# Designing a minibinder against an antibiotic biosynthesis monooxygenase

The target is an antibiotic biosynthesis monooxygenase from *Pseudobythopirellula maris*.

Target sequence: MIALNVFVTAKPGFRDRFIEAGRSLFEELAKQPTFIDARLHASADEPDLVVVYERWNETKESFIANILPNPCYQPYLKLLEESGVDRKIFWLTPQGEWDSQE

Starting binder sequence: SAAEEARRVRRILPELYDQVLGDGNSEDGPIARVLRELYALGDRPTTRAVESMLILGAADTRDPKEKRDFRRLREEFLAAMEAQ

Backbone model:
């Protein structure tokens, strides 16, 4: 299992378009057998910052080889190229999780 | 076939890597690192995996020259795949 934290700072005026592209992307990615979950966020503090936490039954290597090539990425990648966004990605190994007791 | 495509990708990636270093890019630079990550996948990466990683590599740097070099490398990769 691998987790990803992805931080995208959109150019001014592109944040909402990028959020909608992200929503459409994850609607399709959620159909993949190895998808676990994802949380898409607009930052409360940084007006152009969008953050995703996502989890997969993959490794970094198998994600790049098997998931990243999916055609559903193309509209998202096209917007990324057009907007010139700044992106940071962290490949993570989960160390624990806690849910409410009720 | 997917297997033939993957073998073509695996043949082309070292040539691009040598070109990137021959153009003066650092072995520790982001372009060289992306190519090494792709090559380490063996015969698994397809044309689309390479394209996506080059697009994301350009997005991951703030250096305008590196952004342009990633985009040029994507074009060169696609041309090399078509020449096969």
């Amino acid at each position: 299992m691998i987790a990803l934290n992805v931080f995208v700072t959109a150019k001014p005026g592109f944040r909402d378009r990028f959020i909608e592209a992200g929503r459409s992307l994850f609607e399709e990615l959620a159909k993949q057998p190895t998808f676990i979950d994802a949380r898409l966020h607009a930052s409360a503090d940084e007006p152009d910052l969008v953050v995703v936490y996502e989890r997969w039954n993959e490794t970094k290597e198998s994600f790049i080889a098997n998931i990243l090539p999916n055609p559903c990425y193309q509209p998202y990648l096209k917007l990324l190229e057009e907007s010139g966004v700044d992106r940071k990605i962290f490949w993570l190994t989960p160390q624990g999780e806690w849910d409410s007791q009720e | 076939s997917a297997a033939e495509e993957a073998r073509r990708v695996r043949r082309i990636l070292p040539e691009l890597y040598d070109q990137v270093l021959g153009d003066g890019n650092s072995e520790d630079g982001p372009i060289a690192r992306v190519l090494r990550e792709l090559y380490a996948l063996g015969d698994r990466p397809t044309t689309r995996a390479v394209e996506s990683m080059l697009i994301l590599g350009a997005a991951d740097t703030r250096d305008p020259k590196e952004k342009r070099d990633f985009r040029r490398l994507r074009e060169e990769f696609l041309a090399a795949m078509e020449a096969q």

Every structure and every effect on binding described here comes from computation, not experiment.

## Round 1: M53F

M53F is predicted to impair binding relative to the starting design, which remains the parent (the best design so far). The binder's Met53, on helix 3, rests against the target's Ile64 and Leu68, and phenylalanine reaches the same residues. Both side chains are hydrophobic, so the difference may be one of shape: flexible methionine can adapt to a surface that a rigid ring fits less well.

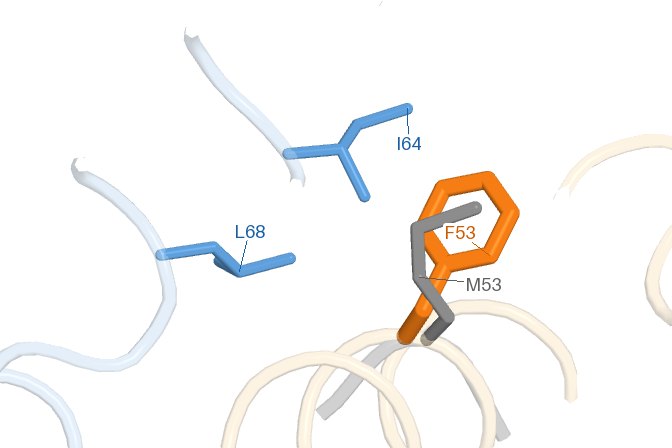
M53F beside the target's Ile64 and Leu68, with the old side chain in gray, the new one in orange and target residues in blue. Dashes in these pictures mark polar contacts in a single prediction; the text goes by what most predictions agree on, which may be fewer bonds.

## Round 2: L41D + S52K + D60V

This variant ranks far worse than the parent and is dropped. The model cannot place it reliably on the target, so only the old contacts offer clues. Binder Leu41, on helix 2, lies against target Glu61 and Ile64, while on helix 3 Ser52 meets target Leu68 and Asp60 forms a salt bridge with target Arg87. The replacements put charges beside hydrophobic residues and remove the charge that pairs with Arg87. Any of these could be costly.

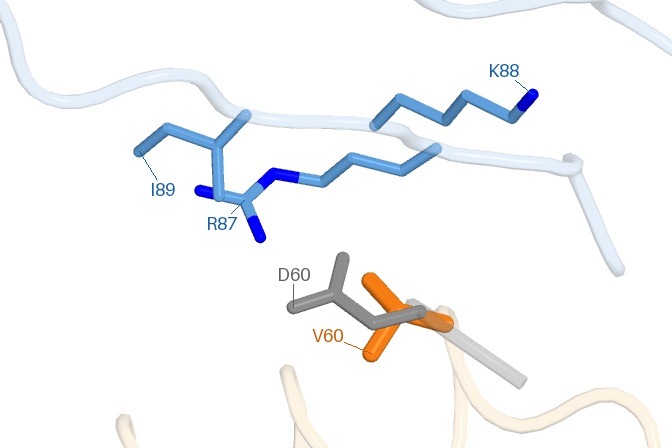
D60V near target Arg87, Lys88 and Ile89, with the variant laid onto the parent's pose.

## Round 3: L41N + A59I + D60V + R74L

A much weaker binder is expected from this combination, and the parent stays. No trustworthy complex emerges. In the parent, binder Ala59 touches target Leu80 and makes a backbone-to-backbone hydrogen bond with Arg87, and Arg74, on binder helix 4, pairs with target Glu81. Valine and leucine cannot form the salt bridges of Asp60 and Arg74, asparagine is a polar substitute for Leu41, and branched isoleucine may crowd position 59.

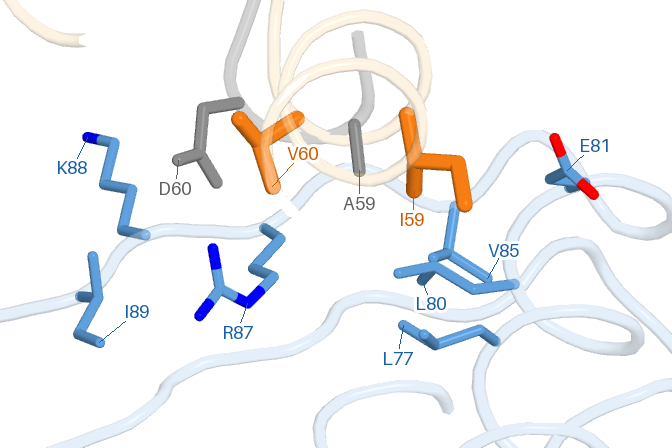
A59I and D60V, overlaid on the parent's pose, near target Leu80, Glu81 and Arg87.

## Round 4: S52A

S52A is predicted to improve binding, and the variant becomes the parent. Alanine keeps the contact that serine made with target Leu68. It also favors helices and has no hydroxyl to bury against a leucine, either of which could explain the gain. Elsewhere, binder Arg48 loses its hydrogen bond to the backbone of target Pro69, which suggests that this bond is dispensable.

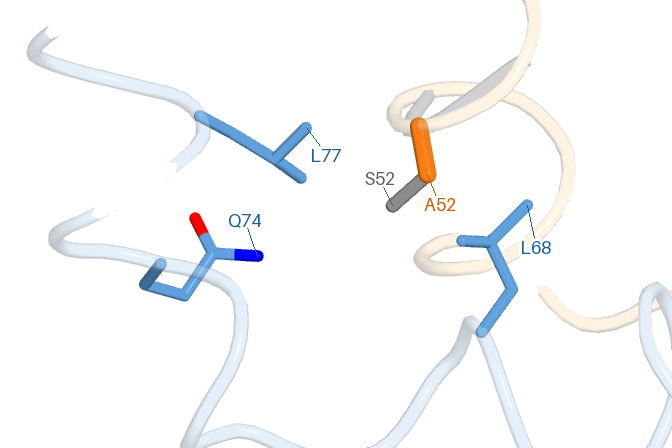
S52A with target Leu68, Gln74 and Leu77.

## Round 5: L38F + A59Y

The pair scores far below the parent and is discarded. Its position on the target is uncertain. Binder Leu38, on helix 2, only grazes target Ile64 in the parent, while Ala59 approaches closely enough to bond to Arg87 through its backbone. A tyrosine might obstruct that approach, but the new phenylalanine could also disturb the fit.

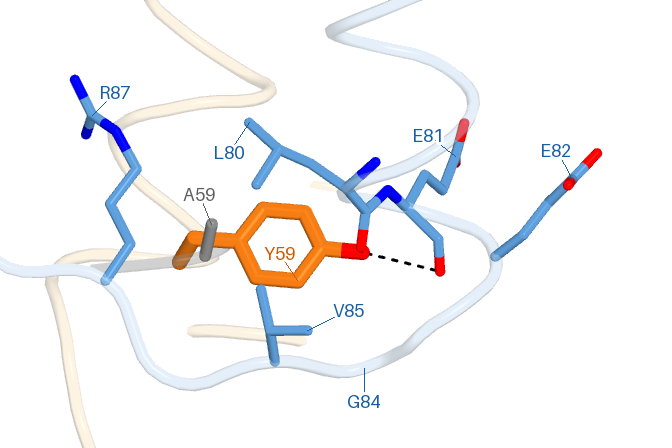
A59Y with target Leu80, Glu81, Val85 and Arg87.

## Round 6: R44N + R48L + A59M

By the model, this variant is less likely to bind, so the parent is kept. Binder Met59 preserves alanine's backbone hydrogen bond and adds packing against target Leu80, Glu81 and Arg87. Leu48 contacts target Pro69, as arginine did. However, the shorter Asn44 hardly reaches target Ala65, where the loop residue Arg44 rested, and binder Arg62 stops packing against target Asp86. Extra contacts at one position do not guarantee a better interface overall.

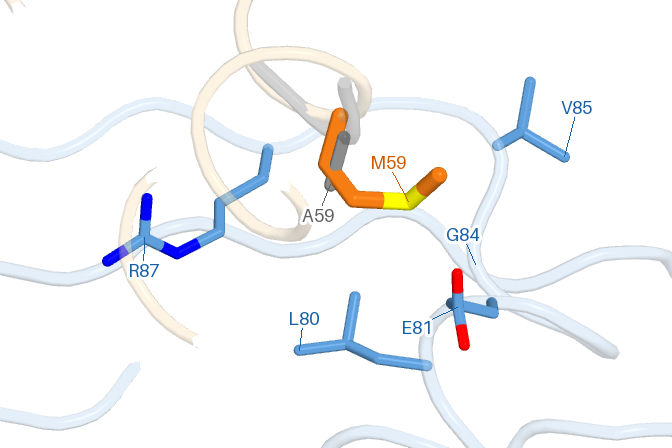
A59M among target Leu80, Glu81, Val85 and Arg87.

## Round 7: A49Q

A49Q alone ranks far worse than the parent and is not kept. Binder Ala49, on helix 3, just brushes target Ile64 and Pro69. Glutamine hydrogen-bonds to the backbone of Ile64 and Ala65 and leans on Pro69, while binder Arg48 gains a contact with target Pro71 and binder Lys67 bonds to the backbone of target Val85.

Meanwhile, binder Glu37 loses its salt bridge to target Lys60, Leu41 leaves target Glu61, and Arg44 leaves target Ala65. The longer side chain may act as a wedge, shifting helix 2 and the following loop away from their partners.

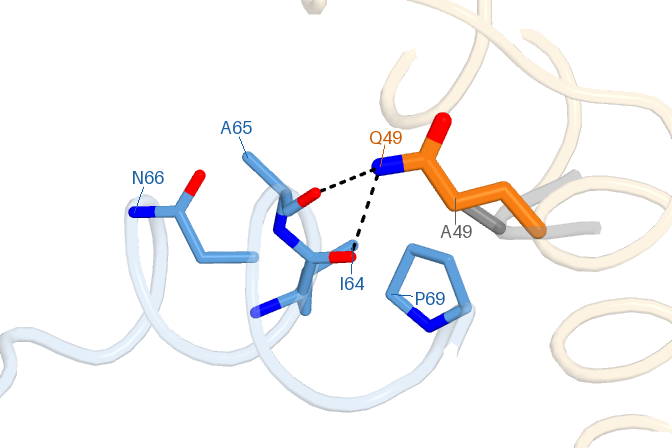
A49Q beside target Ile64, Ala65 and Pro69.

## Round 8: M53W + I55H + L56D + D60E

These replacements are predicted to impair binding severely, and the parent is unchanged. All lie on helix 3, and the variant has no dependable docked position. In the parent, binder Ile55 covers target Leu77 and Glu81, and Leu56 sits among target Leu68, Leu77 and Arg87. Histidine and aspartate bring polarity to this largely hydrophobic patch, and tryptophan adds bulk at 53. Glu60 keeps its charge but has a longer reach. Their separate costs are unknown.

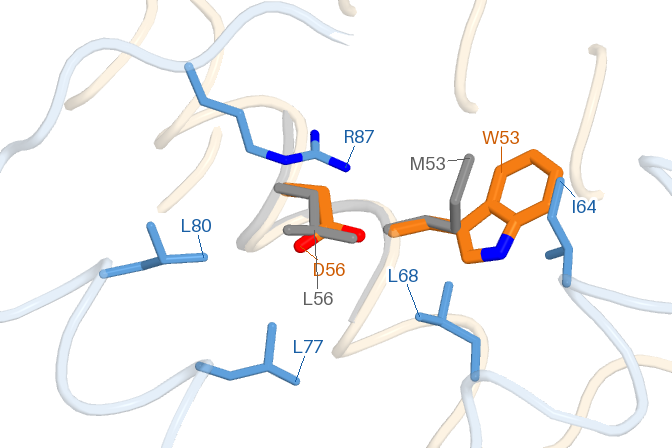
L56D and M53W, superposed on the parent's pose, near target Ile64, Leu68, Leu77 and Arg87.

## Round 9: P14A + D18P + D23E + T46S

This set scores above the parent and is carried forward. Binder positions 14, 18 and 23, on helix 1, make no lasting contact with the target before or after. At loop position 46, serine skims target Pro69 just as threonine did. The contacts do not explain the gain, which may arise within the binder's own fold.

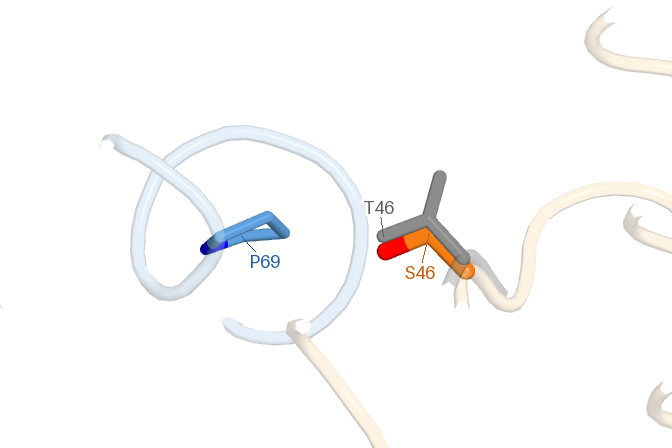
T46S next to target Pro69.

## Round 10: I55A + D60Y + R62F

The variant is expected to be a far weaker binder and is set aside. The model finds no convincing placement for it. In the parent, binder Asp60 and the loop residue Arg62 pack against, and form salt bridges with, target Arg87 and Asp86 respectively. Uncharged aromatic rings cannot reproduce that complementary pattern on the target's strand. Alanine at 55 also offers less surface to target Leu77 and Glu81 than isoleucine does.

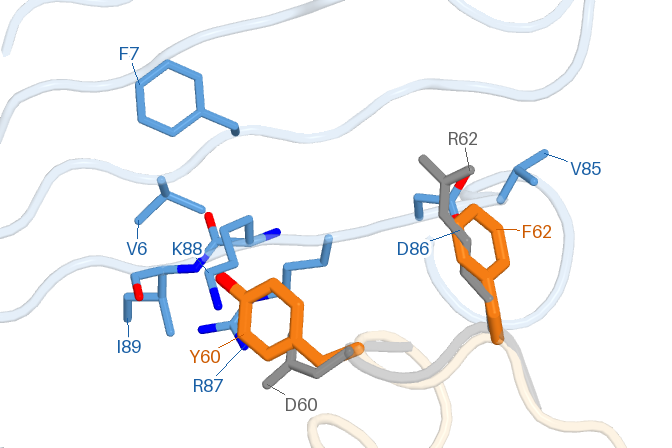
D60Y and R62F near target Asp86, Arg87 and Lys88, with the variant placed in the parent's pose.

## Round 11: G22A

G22A leaves predicted binding essentially unchanged, so the parent retains glycine. Neither residue at this position on binder helix 1 holds a contact with the target. Alanine usually stabilizes a helix more than glycine does, but no benefit shows here.

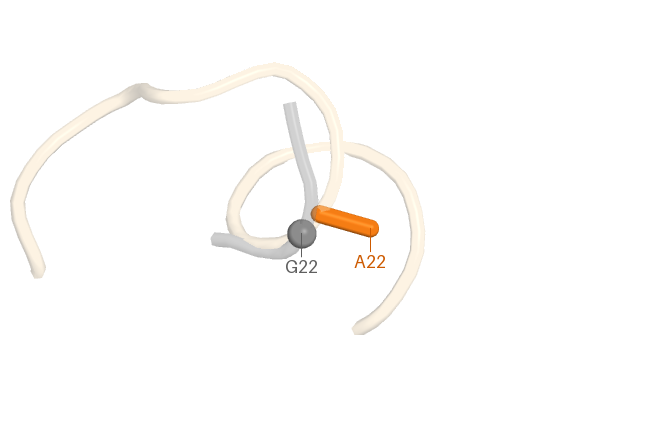
G22A, with no target residue close enough to draw.

## Round 12: M53L + L56S + D60T + R74D

This combination ranks far below the parent and is rejected. With no reliable model of the complex, the explanation rests on what is removed. Serine lacks the hydrophobic bulk that binder Leu56 sets against target Leu68 and Leu77, and Thr60 cannot form a salt bridge with target Arg87. Asp74 may repel target Glu81, which arginine attracted. The milder M53L cannot be judged in this company.

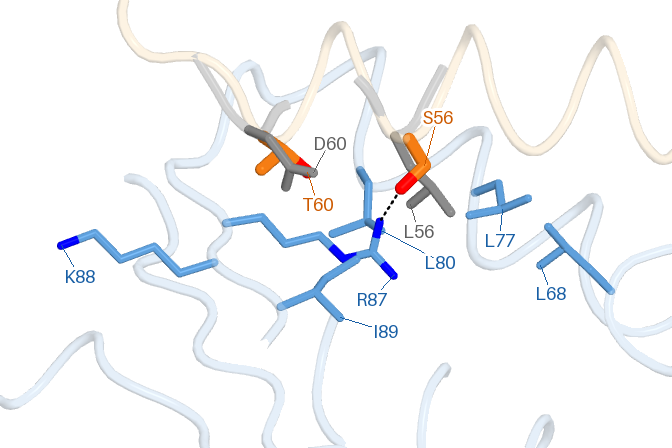
L56S and D60T with target Leu68, Leu77 and Arg87.

## Round 13: A49I

A49I makes the design much less likely to bind, by the model, and the parent keeps alanine. Isoleucine presses on target Ala65 and Pro69, where alanine made only glancing contact with Ile64 and Pro69. Binder Arg48 regains its hydrogen bond to the Pro69 backbone and binder Lys67 pairs with target Asp86, but binder Leu41 loses its contact with Ala65. Since polar glutamine and hydrophobic isoleucine both fare badly, size is the likely problem at 49.

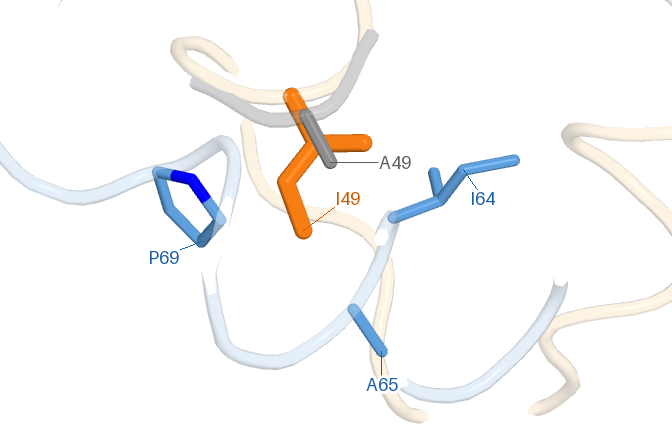
A49I beside target Ile64, Ala65 and Pro69.

## Round 14: N25H + T47V + E75R

Together these are expected to give a stronger binder, which becomes the new parent. Binder positions 25 (in a loop), 47 (helix 3) and 75 (helix 4) have no persistent target contact in either design. The visible change is indirect: Lys67, on binder helix 4, gains a salt bridge with target Asp86. That may help, although the same bridge appeared with A49I, so it does not ensure a better prediction.

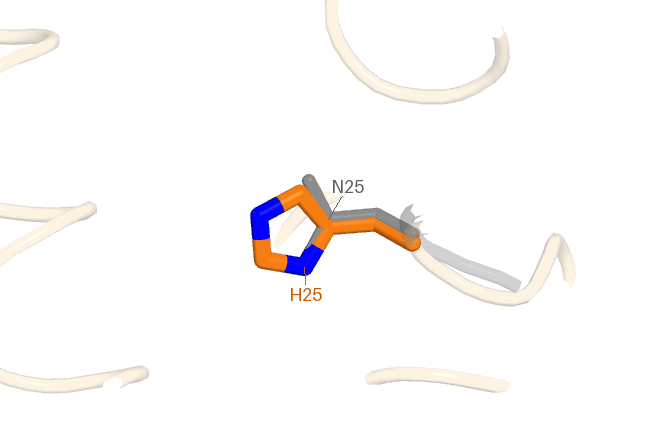
N25H, with no target residue near enough to show.

## Round 15: G22A + P45V

The pair is predicted to improve binding, and both replacements are kept. Neither binder position 22 nor loop position 45 engages the target steadily, before or after, so the contacts give no explanation. G22A was neutral alone, which points toward P45V, perhaps through a less constrained loop. That test used an earlier parent, however, and P45V is not tried alone.

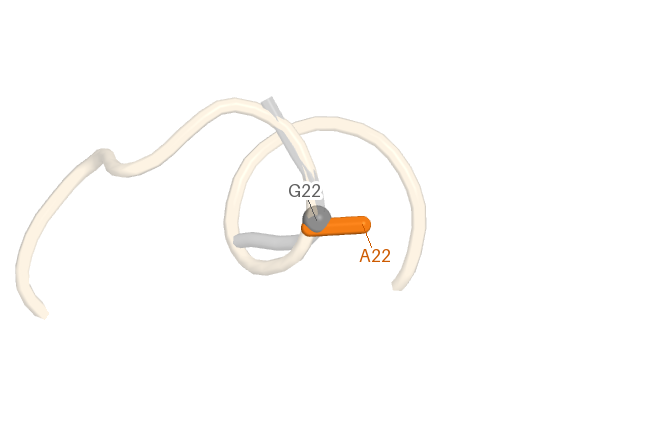
G22A, with no target residue within drawing range.

## Round 16: E37A + S46Q + K67E

This variant scores below the parent and is not adopted. Binder Gln46 packs against target Pro69 more fully than serine did, binder Ala49 also settles against it, and binder Ala59 and Asp60 gain packing on target Arg87. But Ala37 loses the salt bridge to target Lys60, and Glu67 loses the one to target Asp86, whose charge it now shares. The lost charge pairs plausibly outweigh the added packing.

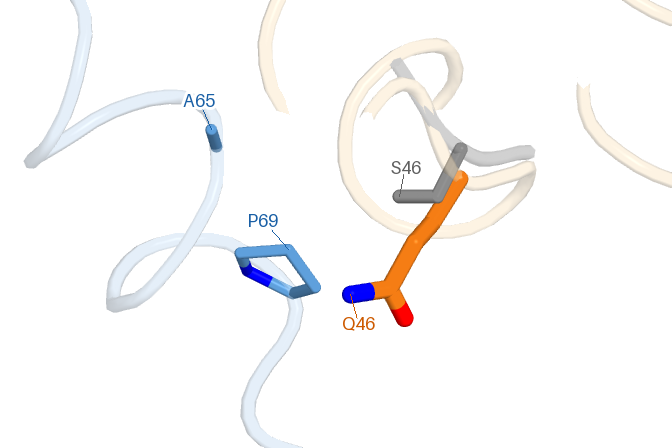
S46Q with target Ala65 and Pro69.

## Round 17: A49F + A52I + I55P + R71H

A far weaker binder is expected here, and the parent stands. The model cannot settle on a bound arrangement. Phenylalanine and isoleucine enlarge the small binder residues facing target Ile64, Leu68 and Pro69. Proline may distort helix 3 where Ile55 met target Leu77 and Glu81. Binder Arg71, on helix 4, had no regular target contact. The result fits the crowding inferred at 49, without isolating it.

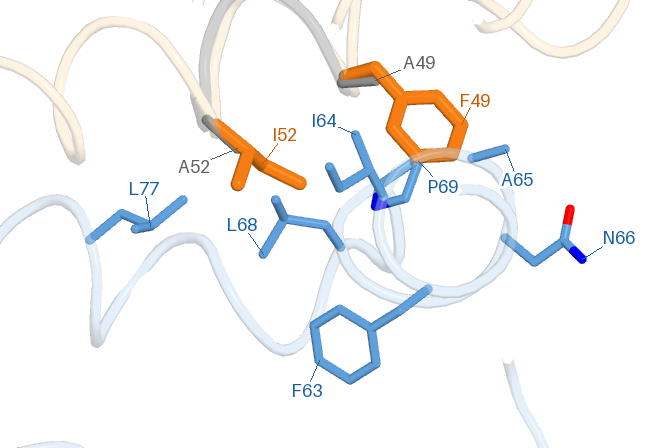
A52I and A49F, set onto the parent's pose, near target Ile64, Leu68, Pro69 and Leu77.

## The final design and what the target asks for

The best design comes from round 15. It carries P14A + D18P + G22A + D23E + N25H + P45V + T46S + T47V + S52A + E75R, ranks far better than the start, and has a confidently predicted interface.

Final binder sequence: SAAEEARRVRRILAELYPQVLAEGHSEDGPIARVLRELYALGDRVSVRAVEAMLILGAADTRDPKEKRDFRRLRREFLAAMEAQ

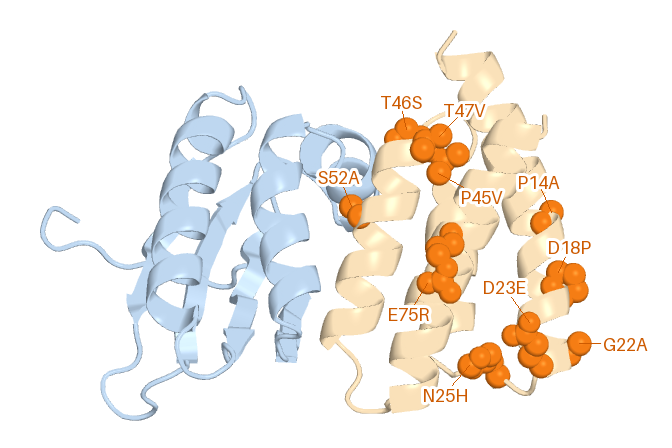
The whole final complex, with the target in pale blue, the binder in pale orange and side chains that differ from the start as orange spheres.

The predictions favor a hydrophobic center, with binder Leu41, Met53, Ile55 and Leu56 covering target Ile64, Ala65, Leu68 and Leu77. At 53, methionine is preferred to phenylalanine. Alanine suits the close approaches: position 49 near Pro69, position 52 against Leu68 and, less certainly, position 59, whose backbone bonds to Arg87.

Around this center, the favored designs match the target's charges. Binder Glu37 pairs with target Lys60, Asp60 with Arg87, both Arg62 and Lys67 with Asp86, and Arg74 with Glu81. Changes away from the interface can also improve predicted binding, for reasons the contacts leave open.

The clearest thing to avoid is a large side chain at 49, even one that adds contacts. The predictions also disfavor polar or charged residues in the hydrophobic center and the removal of salt bridges, although that evidence comes only from combined replacements.